# Antibody Fv variants against a Burkholderiales integrase

The target was an integrase from Burkholderiales, possibly just one domain of it: MKPVPLAPDTKRDALRDGLLATVDLLKRRRAAEIAEKTIDEYVALHWLEWHGGSLRLTTTGENMCRHLTSQLDRITPRPAY

The starting Fv, numbered sequentially along each chain, was: VH: QVQLQESGPGLVKPSETLSLTCTVSGFSETNYKDHWVRQAPGKGLEWLGVIDEGGSAGYNTPFTSRLTISVDTSKNQFSLKLSSVTAADTAVYYCAREHARSVQHWGQGTLVTVSS VL: EIVLTQSPDFQSVTPKEKVTITCRASQSSSGQFHWYQQKPDQSPKLLIKHTSKLNSGIPSRFSGSGSGTDFTLTINSLEAEDAATYYCQQLDDSSSTFGQGTKLEIK

Computed backbone of the complex, before any changes:
Amino acid sequence: MKPVPLAPDTKRDALRDGLLATVDLLKRRRAAEIAEKTIDEYVALHWLEWHGGSLRLTTTGENMCRHLTSQLDRITPRPAY
Amino acid sequence: QVQLQESGPGLVKPSETLSLTCTVSGFSETNYKDHWVRQAPGKGLEWLGVIDEGGSAGYNTPFTSRLTISVDTSKNQFSLKLSSVTAADTAVYYCAREHARSVQHWGQGTLVTVSS
Amino acid sequence: EIVLTQSPDFQSVTPKEKVTITCRASQSSSGQFHWYQQKPDQSPKLLIKHTSKLNSGIPSRFSGSGSGTDFTLTINSLEAEDAATYYCQQLDDSSSTFGQGTKLEIK
Repeated sequence: MKPVPLAPDTKRDALRDGLLATVDLLKRRRAAEIAEKTIDEYVALHWLEWHGGSLRLTTTGENMCRHLTSQLDRITPRPAY
Repeated sequence: QVQLQESGPGLVKPSETLSLTCTVSGFSETNYKDHWVRQAPGKGLEWLGVIDEGGSAGYNTPFTSRLTISVDTSKNQFSLKLSSVTAADTAVYYCAREHARSVQHWGQGTLVTVSS
Repeated sequence: EIVLTQSPDFQSVTPKEKVTITCRASQSSSGQFHWYQQKPDQSPKLLIKHTSKLNSGIPSRFSGSGSGTDFTLTINSLEAEDAATYYCQQLDDSSSTFGQGTKLEIK
């Protein structure tokens, strides 16, 4: 059974879902653990940018992180009985 | 893997228009930009211009009156037209693709000779 | 309009020696700075991107540094296959410029 190629919207969704974890690695100075292709995709989306040889969040990326953080607050799992 | 291939006539007469097409395959990237770069025999690289997916182009200043770059996304192609050529336009022409603010993929290059 | 001037234009080098190539921009810019290697009859090959990031598959003897208007490519222990012409590139959103090139030969 062959895997079905992902649509461009699905790739963007996966990058969005991974952004907070990626930013956490950047904050911890663990950029080397982030795949080069993933960095390139975030830069292409203008969520990250290169500045003086270093990576940082753009304003767009910061807004996305804020949005994702508020979504996590709303999706906190309920305790099972 | 992304691959680029230049195509077009290898011989063009002076005063005519040089026309090249680049075909891109193995493409999976978004928000790319496509470049044309040339190299006269024994000389350095000369940047000609760039075009984005939407068809917005930028050109090297000396070429603004003679150079047109266009894109056909339905065919995964982008093209170069350079009008009023002279012997000084004899060069290897490369197409290349920029992704994530670096030019990461290059075609093999095609020699175009301008001769009477 | 940014002009990139490389130094030297040409250098003959003994294997295992350290080589330094410089690229000076005529003015500072917010664009990106990259280095390419080109061997005879081949397409340019991206070596260093974003000033100092080693491109995938490139040997660690290559490194890049710089800021403002002054950029440097270093080959720490030259090997025979490093004989080539090297170009710096400045890349903006809608424009780009290459340096004139630096040719390295093996003594």

All structures and binding outcomes here were predicted, and none was checked by experiment.

## The heavy-chain loops at Asp40 and Ala44

The first design was H:His99Tyr (H: and L: mark the binder's heavy and light chains; target residues have no prefix). The histidine, in CDR-H3, lay against Asp40 and Ala44 on a target helix. The binder with this change was predicted to outbind the start by a wide margin and became the running best. Tyrosine touched the same two residues, so its larger ring may simply have covered them better.

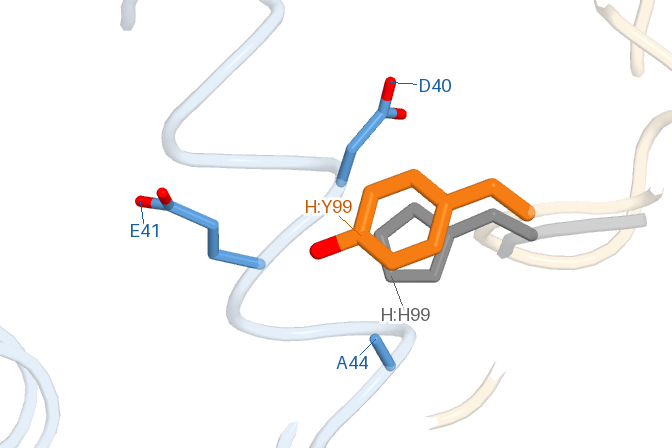
H:His99Tyr beside Asp40, Glu41 and Ala44, with the old side chain gray, the new one orange and target residues blue. Dashes in these pictures mark polar contacts in a single prediction; only those that persist from model to model count as bonds in the text.

H:Tyr99Pro replaced that ring over Asp40 and Ala44 with proline. Modelled with the target, this variant seemed a far weaker binder. It found no reliable pose, perhaps because proline both removed the aromatic surface and constrained the loop's backbone.

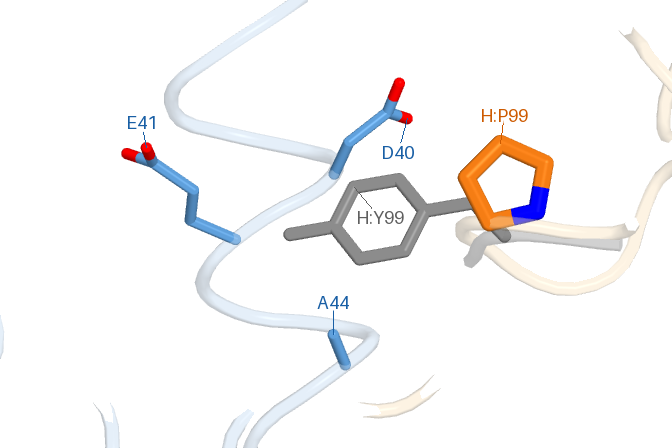
H:Tyr99Pro, laid onto the earlier design's pose, near Asp40, Glu41 and Ala44.

H:Thr30Phe changed a CDR-H1 residue that had no consistent contact with the target. Against the running best, it was predicted to leave binding about the same. The phenylalanine only grazed Ala44, apparently too little to matter.

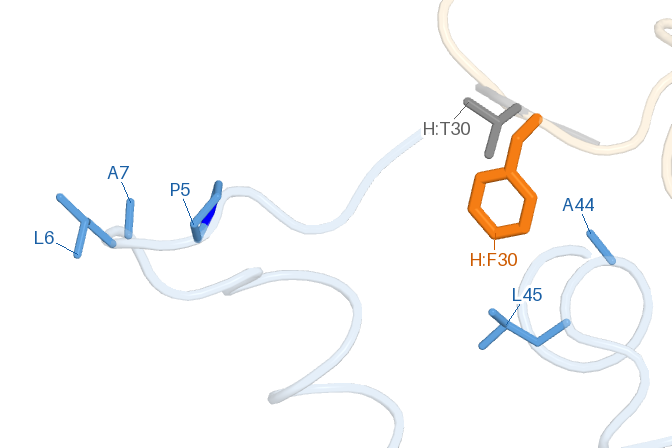
H:Thr30Phe with Pro5, Leu6, Ala7, Ala44 and Leu45.

## The charged residues Glu36 and Lys11

L:Asn55Arg altered a CDR-L2 residue that just brushed Glu36. The variant probably bound better, going by the prediction, and became the running best. Arginine itself still hardly reached Glu36, but its neighbours shifted: framework residue L:Lys49 now rested against Glu36, L:Ser56 gained a backbone hydrogen bond to it, and L:Lys53 lost its contact there. The benefit may have come from that rearrangement, or from extra positive charge near an acidic side chain.

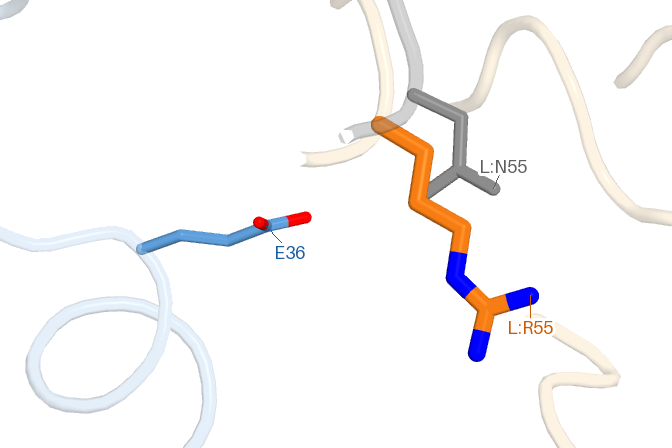
L:Asn55Arg beside Glu36.

H:Glu29Asp shortened a CDR-H1 side chain that formed a salt bridge with Lys11 and sat near the like charge of Glu41. The resulting binder was predicted to match the running best. Aspartate kept both the bridge and the unfavourable neighbour, so either acid seemed to serve.

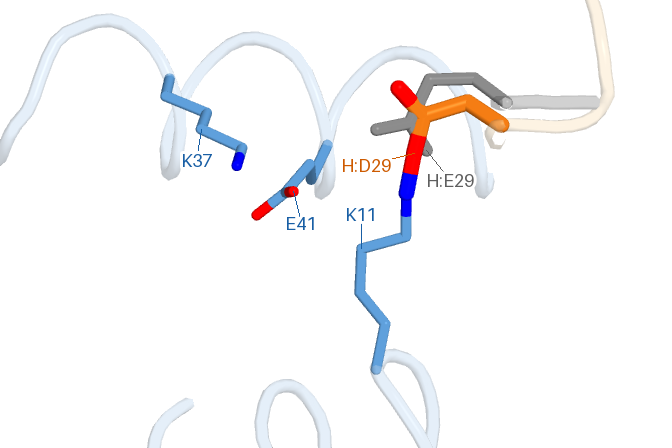
H:Glu29Asp with Lys11, Lys37 and Glu41.

## The helix surface at Val43 and Ala44

H:Ala100His put a ring in CDR-H3 where a methyl group had nestled against Asp40 and Val43. In the modelled complex, this looked a much weaker binder. No dependable pose emerged, which suggested that histidine did not fit so close to the helix.

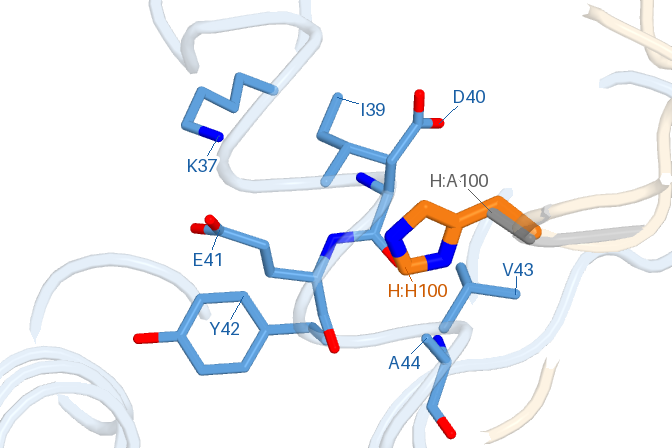
H:Ala100His, placed on the earlier design's pose, with target residues including Asp40, Val43 and Ala44.

H:Asn31Phe replaced a CDR-H1 asparagine that lay on Ala44 and hydrogen-bonded to its backbone. The change was predicted to leave a far poorer binder than the running best. Phenylalanine contacted Arg12, Ala44 and Leu45, and H:Arg101 reached Val43, but the backbone bond was gone. H:Gln104 also lost its hydrogen bond to Asp40, while L:Lys49 lost its salt bridge to Asp40 and its packing against Glu36. The bulky ring probably displaced the binder, trading polar bonds for less useful contact.

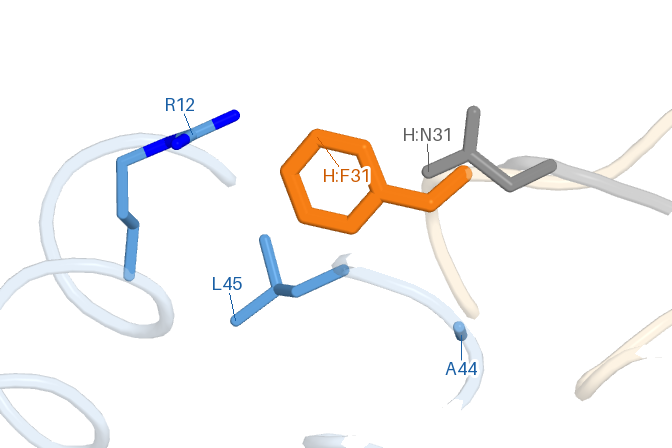
H:Asn31Phe with Arg12, Ala44 and Leu45.

## CDR-L2 along Gly53 and Glu36

L:Ser52Met lengthened a residue that skimmed Gly53 in a target loop. The variant was expected to bind about as well as the running best. Methionine made fuller contact with Gly53, and the contacts did not explain why that brought no gain.

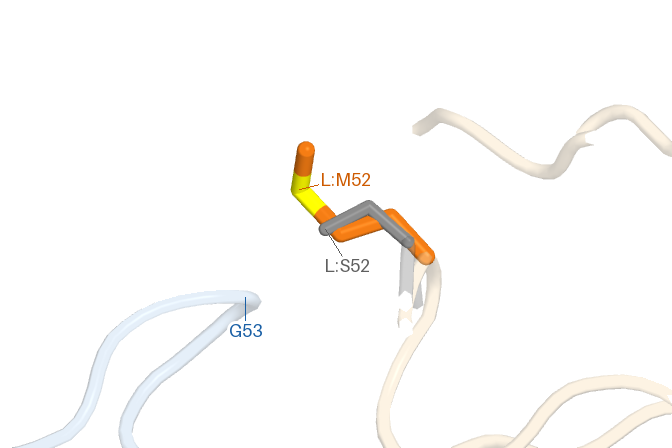
L:Ser52Met beside Gly53.

L:Ser56Pro changed the residue with the backbone hydrogen bond to Glu36. This binder was computed to be roughly level with the running best. Proline, which has no backbone NH, lost the bond but leaned on Glu36, and L:Arg55 now pressed against that glutamate and formed a salt bridge. The gains plausibly offset the loss.

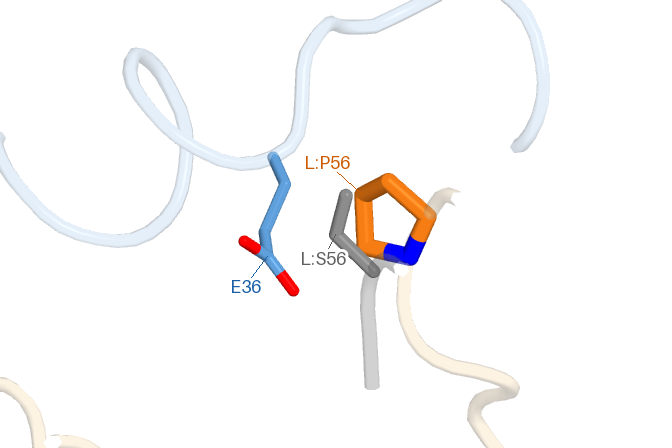
L:Ser56Pro beside Glu36.

L:Arg55Lys swapped the arginine, only marginally in touch with Glu36 in the running best, for another positive residue. Modelled with the target, it seemed no different as a binder. Lysine formed a salt bridge with Glu36, so having a positive charge nearby may have mattered more than direct pairing.

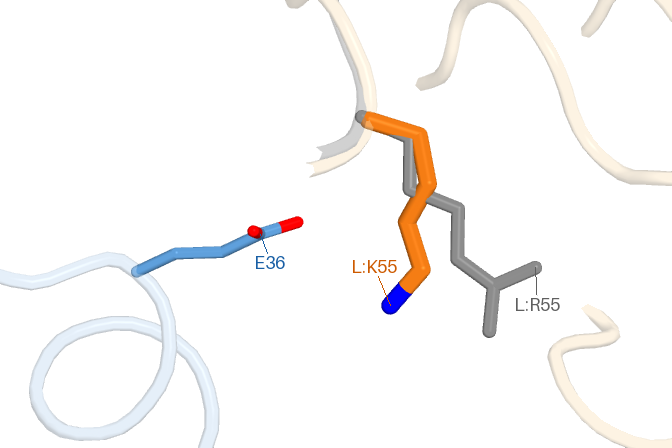
L:Arg55Lys beside Glu36.

L:Ser56Ala removed the hydroxyl from the serine whose backbone bonded to Glu36. Predicted binding was essentially unchanged from the running best. Alanine kept the bond, as one would expect of a main-chain interaction. None of these CDR-L2 changes was carried forward.

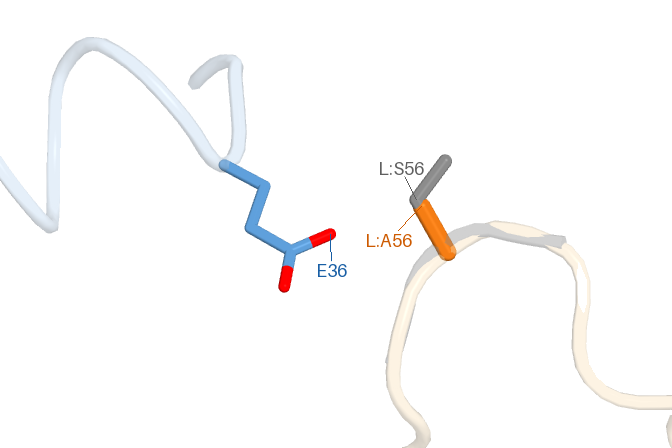
L:Ser56Ala beside Glu36.

## CDR-H3 over Asp40 and Ala44

H:Tyr99Thr put a short, branched side chain in place of the ring covering Asp40 and Ala44. By the prediction, the variant probably bound far worse. Threonine made no lasting contact with the target. Together with the histidine and proline results, this suggested that the position needed the reach and flat surface of a large ring.

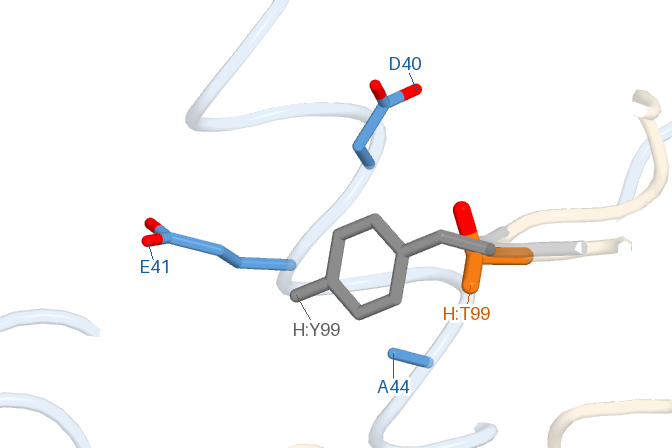
H:Tyr99Thr with Asp40, Glu41 and Ala44.

## Trp50 and the glycine loop

L:Thr51Ile changed a CDR-L2 threonine that lightly touched Gly52 and Gly53. The binder with isoleucine was predicted to outbind the running best and took its place. The new side chain settled against both glycines. Glycine leaves the backbone accessible, and a longer, nonpolar group probably covered it better.

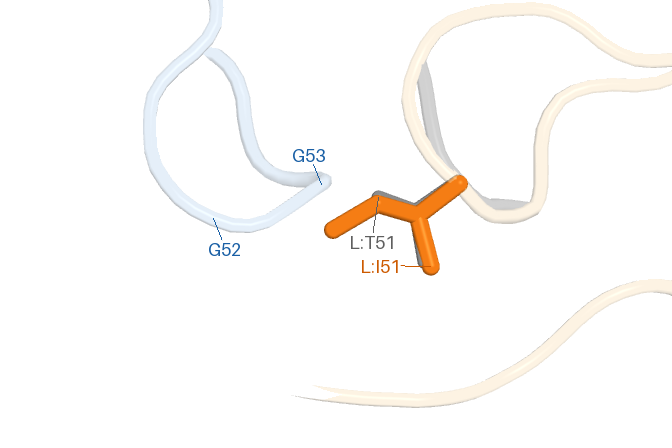
L:Thr51Ile beside Gly52 and Gly53.

L:His50Met replaced the adjacent histidine, which both lay against and hydrogen-bonded to Trp50 on a target strand. In the modelled complex, the variant appeared to be a much weaker binder. Methionine kept contact with Trp50 but offered neither the hydrogen bond nor a ring, and both losses may have counted.

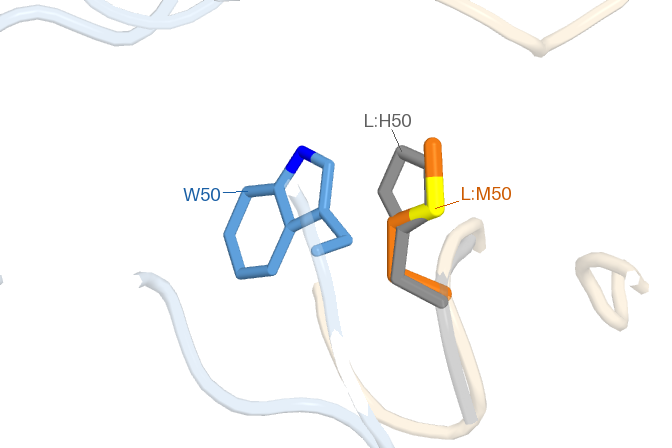
L:His50Met beside the target's Trp50.

L:His50Tyr put a different ring in place of that same Trp50 partner. Against the running best, it was predicted to leave a poorer binder. Tyrosine also touched Trp50 without a hydrogen bond. The drop was smaller than with methionine, hinting that a ring helped but could not replace histidine's bonding geometry.

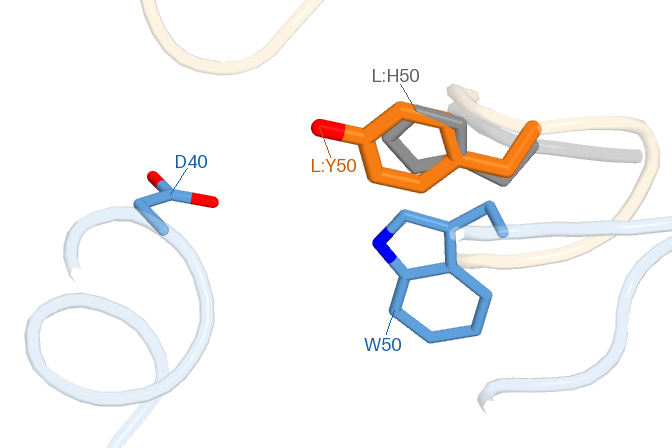
L:His50Tyr with the target's Asp40 and Trp50.

## CDR-H3 at Val43 and CDR-L1 at Trp50

H:Ala100Ile enlarged the alanine against Asp40 and Val43 while keeping it nonpolar. The variant was expected to bind far worse than the running best. Like histidine, isoleucine gave no trustworthy pose, which pointed to size rather than polarity as the problem.

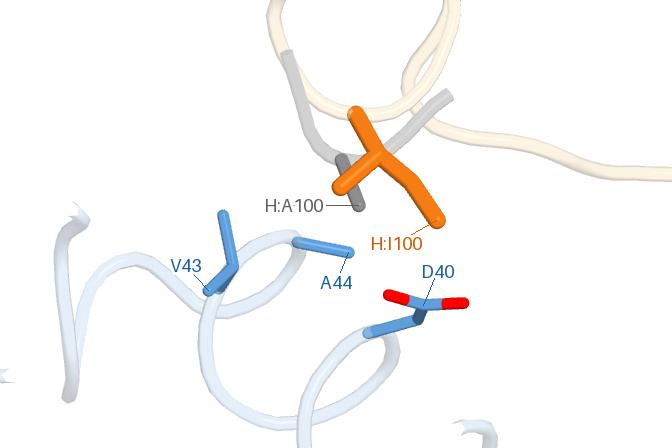
H:Ala100Ile with Asp40, Val43 and Ala44.

L:Gln32Val replaced a CDR-L1 glutamine that hydrogen-bonded to the backbone of Trp50. This binder was predicted to underperform the running best. Valine, shorter and without a polar side chain, only grazed Trp50, so the missing bond was the likely cost.

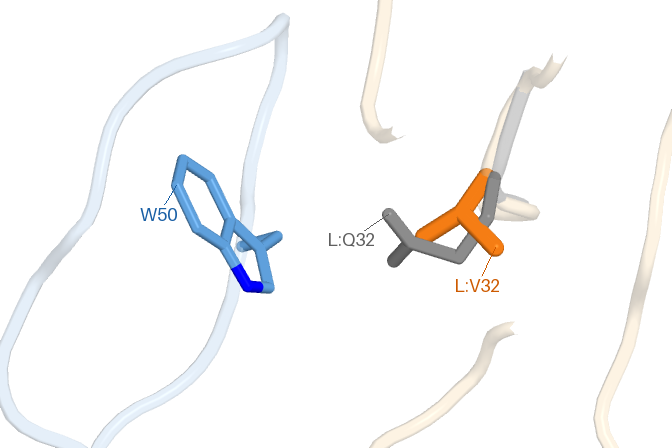
L:Gln32Val beside Trp50.

## What the target wanted from a binder

The best design overall carried H:His99Tyr + L:Asn55Arg + L:Thr51Ile. It had a confidently modelled interface and was predicted to bind far better than the start.

Its sequence was: VH: QVQLQESGPGLVKPSETLSLTCTVSGFSETNYKDHWVRQAPGKGLEWLGVIDEGGSAGYNTPFTSRLTISVDTSKNQFSLKLSSVTAADTAVYYCAREYARSVQHWGQGTLVTVSS VL: EIVLTQSPDFQSVTPKEKVTITCRASQSSSGQFHWYQQKPDQSPKLLIKHISKLRSGIPSRFSGSGSGTDFTLTINSLEAEDAATYYCQQLDDSSSTFGQGTKLEIK

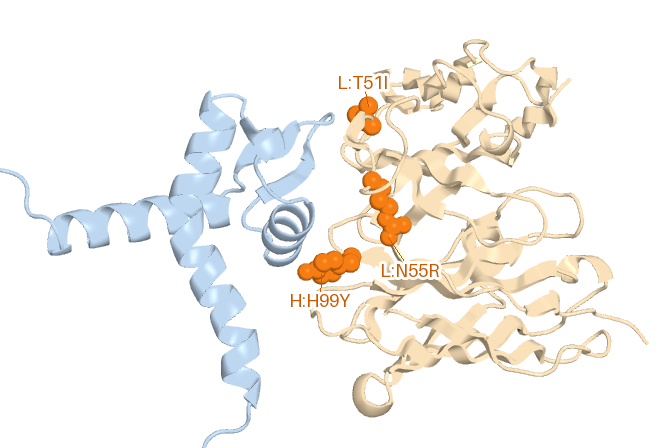
The whole final complex, with the target pale blue, the binder pale orange and the side chains that differ from the start as orange spheres.

On the helix bearing Asp40, Val43 and Ala44, the predictions favoured a large aromatic residue, H:Tyr99, beside a very small one, H:Ala100, with the compact, polar H:Asn31 nearby. Around the acidic residues they favoured a positive side chain at L:55, either arginine or lysine. L:Lys49 formed salt bridges with Glu36 and Asp40, and H:Gln104 hydrogen-bonded to Asp40, though neither binder position was varied. At Trp50, the preference was for the hydrogen-bonding partners L:His50 and L:Gln32, with nonpolar L:Ile51 covering the neighbouring glycines.

The predictions argued against adding bulk at H:100 or H:31, removing the ring at H:99, or giving up either hydrogen bond to Trp50. Positions H:29, H:30, L:52 and L:56 tolerated the changes tried but gained nothing from them.